The starting design is a 117-residue nanobody that sits against helices and adjoining loops of its target, human group IIE secretory phospholipase A2. Every structure and binding effect described here is computed, and none has been measured.

Target sequence: NLVQFGVMIEKMTGKSALQYNDYGCYCGIGGSHWPVDQTDWCCHAHDCCYGRLEKLGCEPKLEKYLFSVSERGIFCAGRTTCQRLTCECDKRAALCFRRNLGTYNRKYAHYPNKLCTGPTPPC

Starting binder: QLQLVESGGGLVQAGGSLRLSCTASGSTSAMGWFRQGPGKEREFVASINVITGALYYVDSVKGRFTISRDNAKNTLYLQMNSLKSEDTAVYYCAALALYDYSGYQHWGKGTRVTVSS

Here is the predicted structure of the unmutated complex.
Amino acid sequence: NLVQFGVMIEKMTGKSALQYNDYGCYCGIGGSHWPVDQTDWCCHAHDCCYGRLEKLGCEPKLEKYLFSVSERGIFCAGRTTCQRLTCECDKRAALCFRRNLGTYNRKYAHYPNKLCTGPTPPC
Amino acid sequence: QLQLVESGGGLVQAGGSLRLSCTASGSTSAMGWFRQGPGKEREFVASINVITGALYYVDSVKGRFTISRDNAKNTLYLQMNSLKSEDTAVYYCAALALYDYSGYQHWGKGTRVTVSS
């Protein structure tokens, strides 16, 4: 769920989860239009990942999973397939955030939805 | 609905100190401070992960500001020492609710800090 995702983000990026909520056009609640940068693209992909799980009958916002971090990466665990798959969506996003730390821009934190423009990329 | 109420802002001379408080009406998974200076964008200052205890600071305040939380009172503090004119801003408390699965980030109304030279 979102508590576990927040902890994963912080462990992988060294930034507070609060710095990734409401970022750009896709990080946080909802999403439309063109992503503002690479970090926002991570969130677009994450939204798409959750959408695929919803089509499989999972509820990714509610799935409680376990994870651990080691030098070998993030290990996902869960009692159900939906739990493990949700963890994998979150893992991809957290690693994506880390890869894109170099272009994270605070001007996109708390970005007003009305400033989002352009077409919505397909999943 | 999670409500956040800030207090402790005021006028202070450069080099001085202030302590900000933010009380939450319910359980949180993360709490933090953002600030917005005149003509500037809102920026992250500091936060605490309520679940893990991890602390985060923007580089410009490291060593001068200390974030802490009183769990019994659901109250977040920001001790601001060695204040500079560039710290002048409205300081906003932000939080993620522990049981709100929407992902909505909650905000206080802010408390003004003015640092005079």

Residues are numbered sequentially along each chain, not by an antibody scheme. The binder's Ala30, Phe34, Leu96 and Gln105 gather around target Leu18. Binder Asn49 and Tyr56 hydrogen-bond to target Glu10, binder Ser47 to target Ser16, and the backbone of binder Gly103 to target Asn21. All edits are to the binder, and each mutant is compared with its parent, the best design so far.

## Mutant 1

How should N49M with G103L and Q105R rank against the parent? Far below it, by prediction.

In the parent, Asn49 bonds to target Glu10, Gly103 bonds to target Asn21, and Gln105 rests against target Leu18 and Asn21. The mutant cannot be placed reliably on the target. Losing the amide at 49 or crowding the glycine site could each be costly, but the effects cannot be separated.

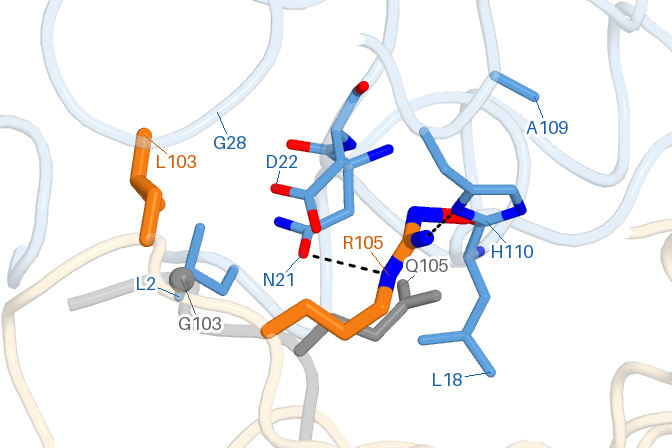
Q105R and G103L near target Leu18, Asn21 and Asp22, with old side chains in gray, new ones in orange and target residues in blue. Each close-up shows one of several predicted models, with close polar atoms joined by dashes; the text counts only contacts that most of the models share.

## Mutant 2

Is a mutant with L96Y, Y101P and Y104K predicted to bind more strongly? Yes, it appears to, and it becomes the parent.

Binder Tyr96 keeps leucine's contact with target Leu18 and adds packing and a hydrogen bond to target Asn21, though binder Gly103 loses its own bond there. Pro101 holds target Leu62 but leaves Asn1, and Lys104 takes over tyrosine's contact with target Ile29. The longer reach at 96 may help, although no edit is tested alone.

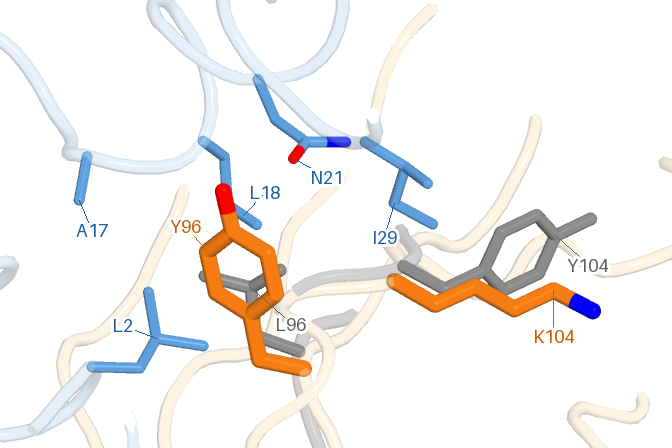
L96Y and Y104K beside target Leu18, Asn21 and Ile29.

## Mutant 3

Y96H, K104P and Q105L together would impair recognition of the target: true? Not true; predicted recognition stays steady, and the parent is kept.

Binder His96 still hydrogen-bonds to target Asn21, and Pro104 still meets target Ile29. Leu105 touches that same asparagine without glutamine's hydrogen bond. Binder positions 30, 96 and 105 all let go of target Leu18, while Ser102 gains target Lys61. The contacts do not make clear why the losses cost so little.

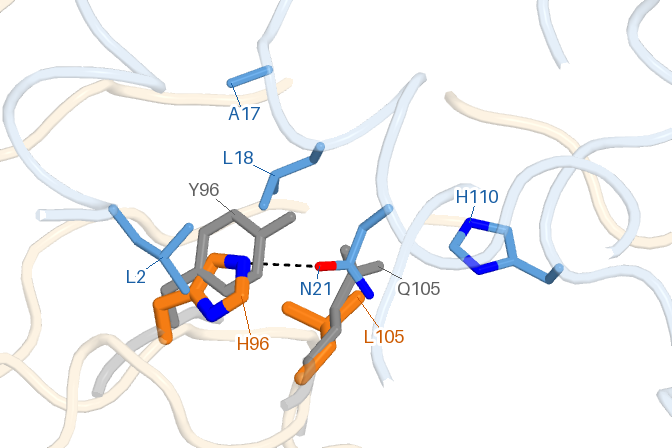
Q105L and Y96H with target Leu18 and Asn21.

## Mutant 4

Where does the combination of G32Y, N49S and G103D rank? Its predicted binding falls far below the parent's.

Both binder glycines lie at the edge of contact, Gly32 by target Leu18 and Gly103 by target Leu2 and Asn21. Larger residues may not fit there, and serine may be too short to replace Asn49's bond to target Glu10. With no dependable model of the complex, these remain inferences.

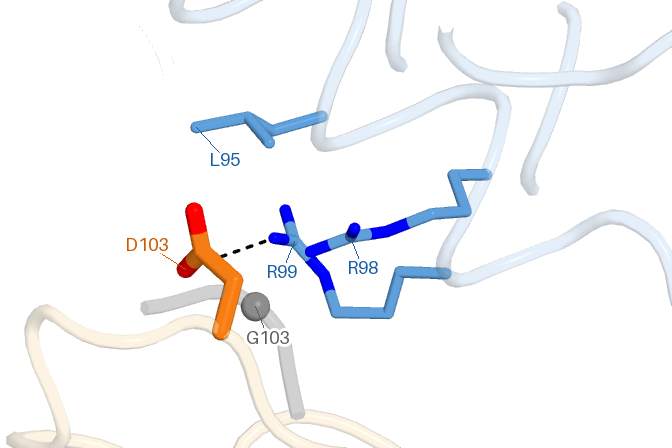
G103D with target Leu95, Arg98 and Arg99, the parent overlaid on the mutant's pose.

## Mutant 5

Are P101Y and S102V predicted to strengthen binding? No, it appears much weaker.

Binder Tyr101 adds target Lys61 to proline's contact with Leu62, and Val102 packs against target Ile29, which serine only brushed. Elsewhere, however, the binder loses Ala30's contact with target Leu18, Glu43's salt bridge to target Arg106 and Gln105's bond to target Asn21. Extra bulk in this loop may shift the rest of the interface.

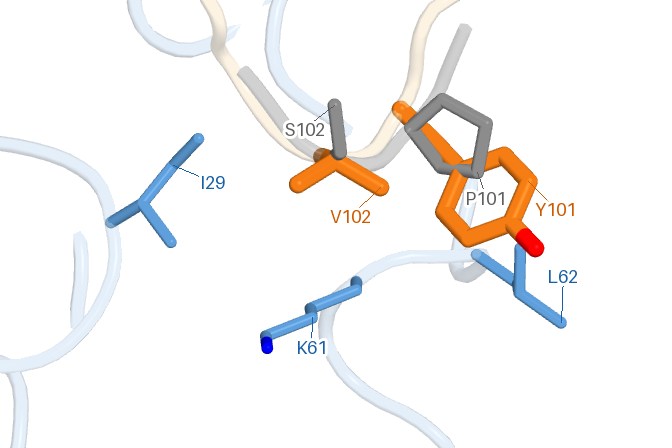
P101Y and S102V beside target Ile29, Lys61 and Leu62.

## Mutant 6

Would S29F with S102Y impair recognition? No, computed recognition holds about level, and the parent stays.

Binder Phe29 lies against target Leu2 and Val3, where serine hardly reached Val3. Tyr102, like the serine before it, makes only glancing contact. An aromatic ring suits the nonpolar patch by position 29, yet the pair brings no net gain.

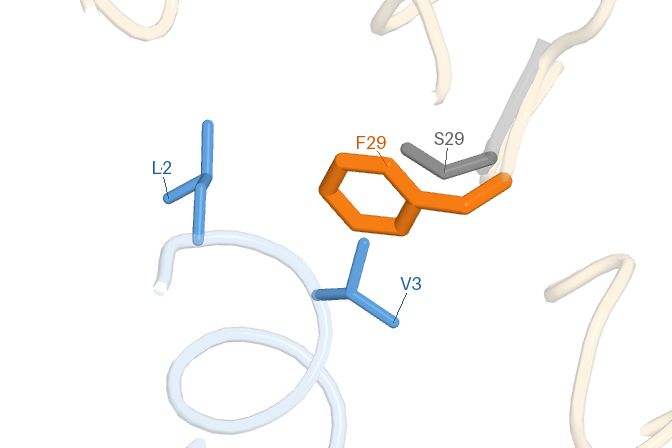
S29F next to target Leu2 and Val3.

## Mutant 7

How should L98S rank against the parent? Below it in predicted binding.

Binder Leu98 only grazes target Val3, and serine makes no lasting contact. Binder Ala30 also loses target Leu18. The leucine may support the shape of the binding loops, which would let it matter despite touching so little of the target.

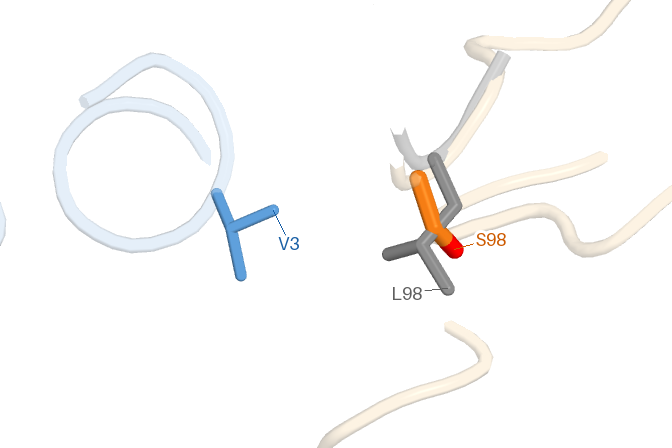
L98S with target Val3.

## Mutant 8

Is P101E predicted to bind more strongly? No, it appears to bind more weakly.

Binder Glu101 keeps proline's contact with target Leu62 but forms no salt bridge to neighboring Lys61. Binder Ser102 gains a backbone bond to that lysine, Tyr96 loses its bond to target Asn21, and target Arg106 trades binder Glu43 for Glu41. These mixed changes offer no clear cause, though a charge beside leucine may be unfavorable.

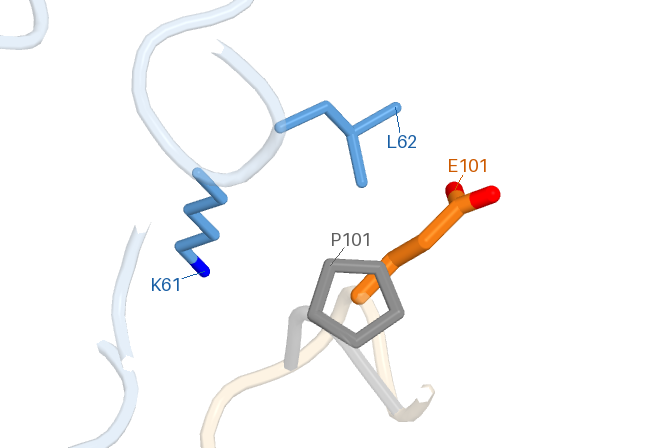
P101E beside target Lys61 and Leu62.

## Mutant 9

M31R, S47L and Q105R would impair recognition: true? True, and the predicted loss is large.

No trustworthy bound arrangement emerges. Leucine cannot reproduce the hydroxyl bond from binder Ser47 to target Ser16. The arginines bring bulk and charge near target Leu18, which the parent's Met31 skims and Gln105 presses against. Any of these edits could contribute.

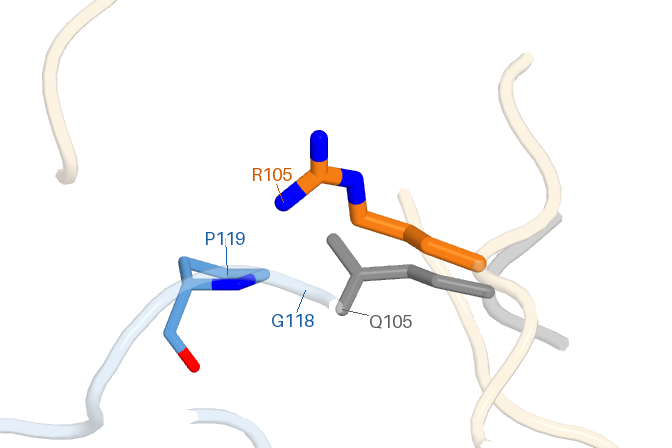
Q105R with target Gly118 and Pro119, the parent overlaid on the mutant's pose.

## Mutant 10

Where should G32F with N49Y be placed? Far below the parent, according to the prediction.

Large rings replace binder Gly32, at the fringe of target Leu18, and Asn49, a hydrogen-bond partner of target Glu10. The mutant's position is too uncertain to read contacts from. As in mutant 4, these sites change together, so either or both may need the original residue.

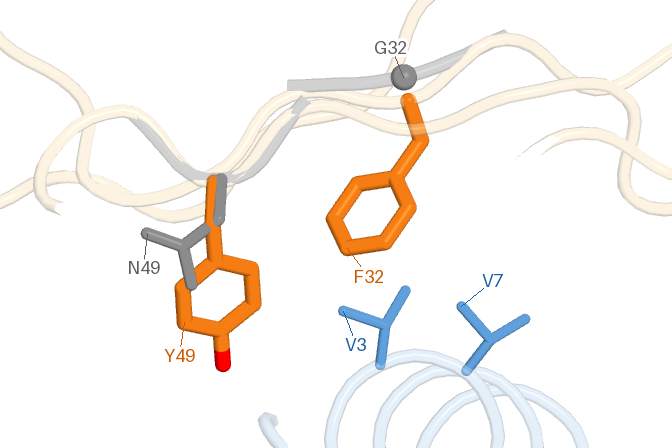
N49Y and G32F with target Val3 and Val7, the parent overlaid on the mutant's pose.

## Mutant 11

Is Q105H expected to tighten binding? No, binding appears weaker.

Binder Gln105 packs against target Leu18 and Asn21 and hydrogen-bonds to the latter, whereas histidine merely brushes Asn21 and Asp22. Binder Tyr96 also loses its hold on target Asn21, bonding instead to the backbone of target Leu2. A rigid ring seems a poor substitute for a flexible chain here.

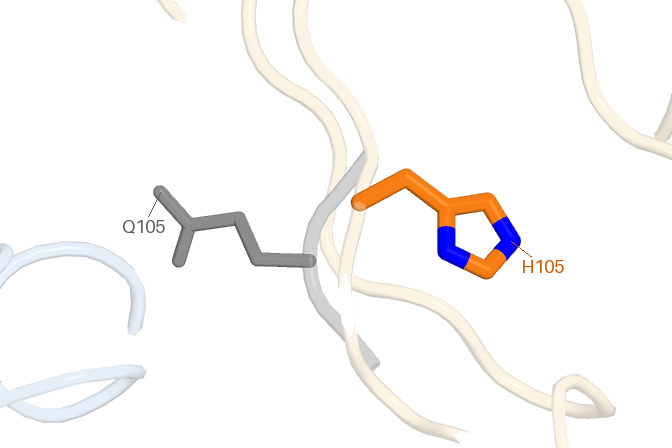
Q105H with the parent overlaid on the mutant's pose and no target residue near enough to draw.

## Mutant 12

Would N49R, I51Y and T52V harm recognition? Yes, predicted recognition suffers greatly.

The parent's Asn49, Ile51 and Thr52 meet Glu10, Val3 and Val7, respectively, along a target helix. Arginine might seem a natural partner for glutamate, but the mutant finds no convincing placement. The larger side chains may not fit against this helix.

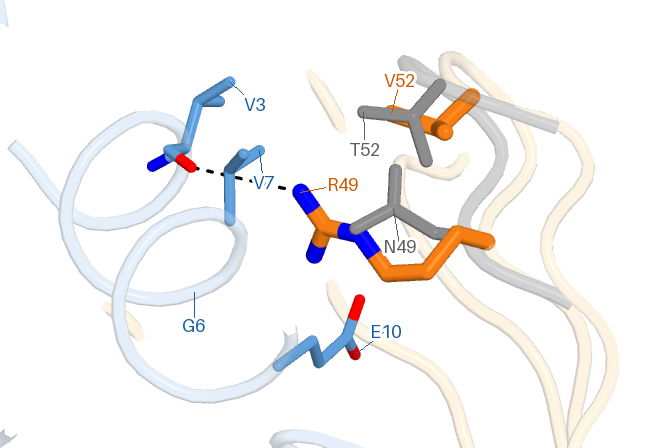
N49R and T52V by target Val3, Val7 and Glu10.

## Mutant 13

How should S29F with Q105K rank? Above the parent in predicted binding, so both edits are carried forward.

Binder Phe29 again covers target Leu2 and Val3. Lys105 preserves glutamine's packing on target Leu18 and Asn21 and hydrogen-bonds to their backbone, a good use of a long chain tipped with an amine. Binder Tyr96 gains a bond to the backbone of target Ala17, and Gly103 regains target Asn21, while Ile51 leaves target Val3. Mutant 6 hints that Phe29 is not enough, but neither edit is isolated.

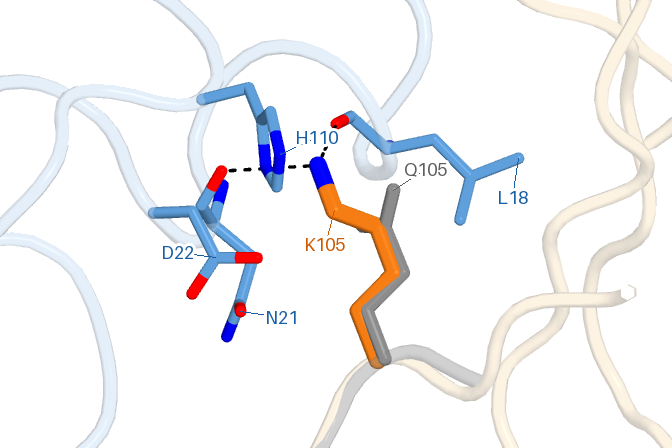
Q105K among target Leu18, Asn21, Asp22 and His110.

## Mutant 14

Is P101S predicted to bind more strongly? No, it appears comparable, and proline stays.

Binder Ser101 scarcely reaches target Lys61 and Leu62, giving up proline's packing on the leucine. Target His110 loses binder Trp107 but gains a bond to the backbone of binder Arg42. Close contact at 101 seems dispensable.

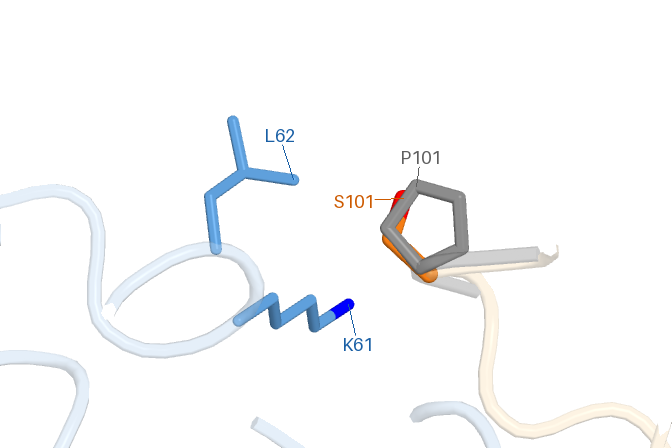
P101S near target Lys61 and Leu62.

## Mutant 15

S47M, S102F and G103T would impair recognition: true? True, severely so in the prediction.

Methionine removes the binder hydroxyl that bonds to target Ser16. Threonine may distort the backbone through which Gly103 bonds to target Asn21, and phenylalanine adds bulk where Ser102 grazed target Ile29. The modelled complex is too uncertain to distinguish these explanations.

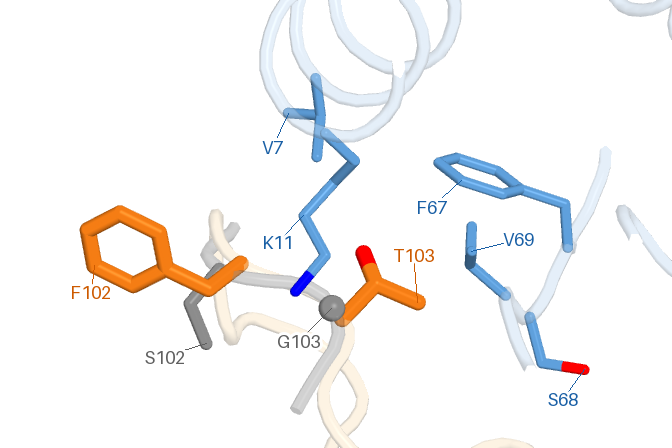
G103T and S102F with target Val7, Lys11 and Phe67, the parent overlaid on the mutant's pose.

## Mutant 16

Where does A94M rank against the parent? Its computed binding is lower.

Binder Met94 packs against target Leu18, which alanine hardly touched. Yet binder Ala30 loses that leucine, Glu41 leaves target Lys107, and Glu43 loses its salt bridge to target Arg106. The longer side chain probably wins its contact by displacing others.

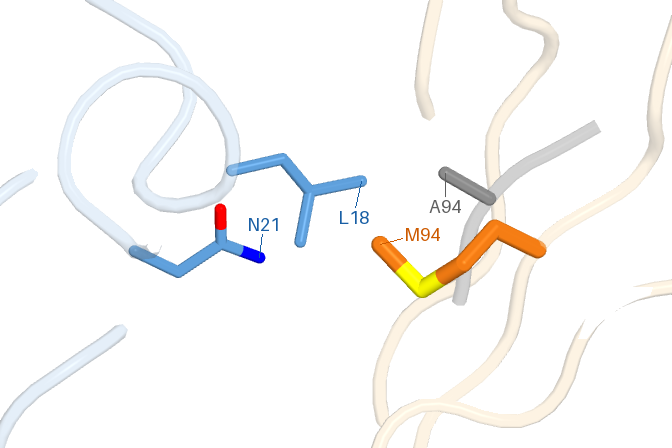
A94M beside target Leu18 and Asn21.

## Mutant 17

Are F29R, Y96H and K104Y predicted to improve binding? No, it appears far weaker.

Arginine puts a charge where binder Phe29 met nonpolar target Leu2 and Val3. Histidine shrinks the ring lying against target Leu18, and tyrosine replaces lysine by target Ile29. No reliable pose results. His96 and Tyr104 are tolerated in earlier designs, which casts suspicion on Arg29 without proving it responsible.

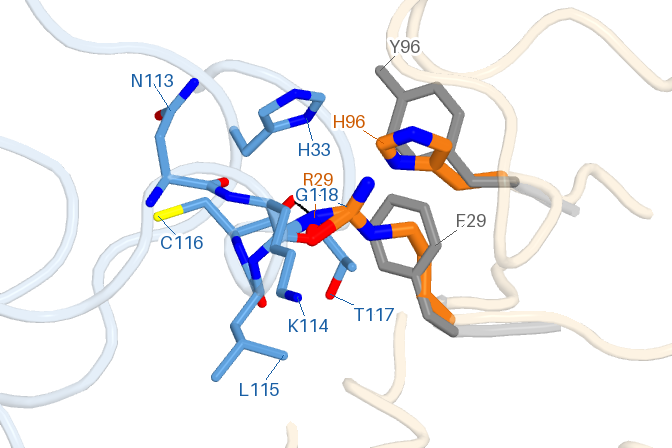
F29R and Y96H with target His33 and Asn113 through Gly118, the parent overlaid on the mutant's pose.

## Mutant 18

Would Y96F impair recognition? No, predicted recognition improves, and the edit is kept.

Binder Phe96 packs against target Leu2, Ala17, Leu18 and Asn21 just as tyrosine does, without the hydrogen bonds to Ala17 and Asn21. The ring appears to be what counts. The hydroxyl's bonds may not repay the cost of taking it out of water.

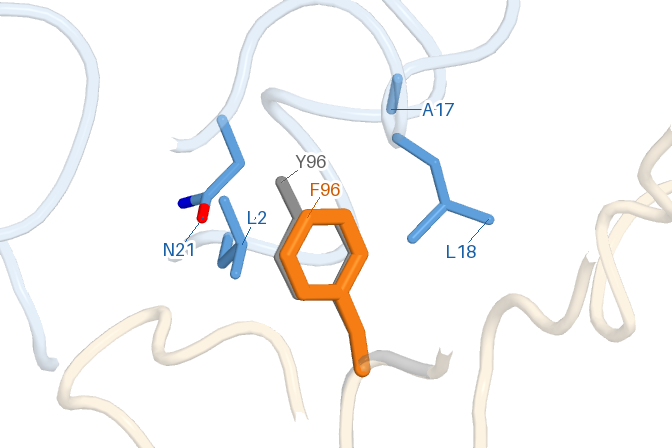
Y96F among target Leu2, Ala17, Leu18 and Asn21.

## What the predictions favor

Mutant 18 is the best design overall. It carries S29F, L96F, Y101P, Y104K and Q105K, has a confidently modelled interface, and ranks far above the start in predicted binding.

Final binder: QLQLVESGGGLVQAGGSLRLSCTASGSTFAMGWFRQGPGKEREFVASINVITGALYYVDSVKGRFTISRDNAKNTLYLQMNSLKSEDTAVYYCAAFALYDPSGKKHWGKGTRVTVSS

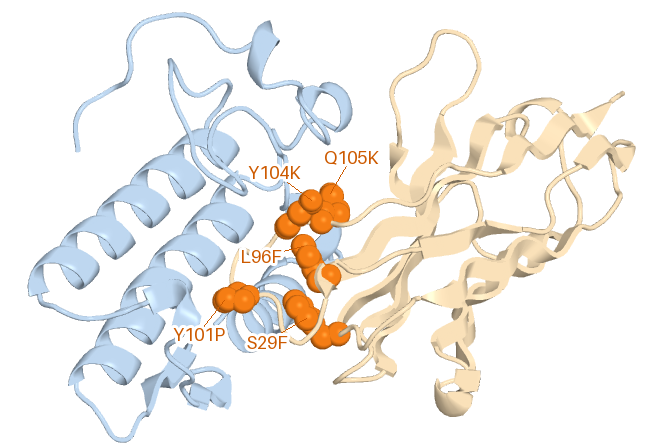
The final complex, with the target in pale blue, the binder in pale orange and side chains that differ from the start as orange spheres.

The predictions favor nonpolar cover for target Leu2, Val3, Ala17 and Leu18, supplied by binder Phe96 and Phe29 alongside Ala30 and Phe34. The clearest evidence is at 96, where phenylalanine beats tyrosine directly. At binder 105 they favor a flexible hydrogen-bond donor: glutamine outranks histidine, and the best design uses lysine to reach the target backbone.

That design also keeps a set of polar contacts: binder Asn49 and Tyr56 with target Glu10, Ser47 with target Ser16, the Gly103 backbone with target Asn21, and Glu43 with target Arg106. Every mutant that alters binder Gly32, Ser47, Asn49 or Gly103 fares far worse, though always with other edits present, so preserving them is the cautious choice.

Elsewhere on the binder, the predictions favor alanine at 94, leucine at 98 and a compact proline or serine at 101. They argue against glutamate at 101, and against added bulk that gains a local contact while loosening the rest of the interface.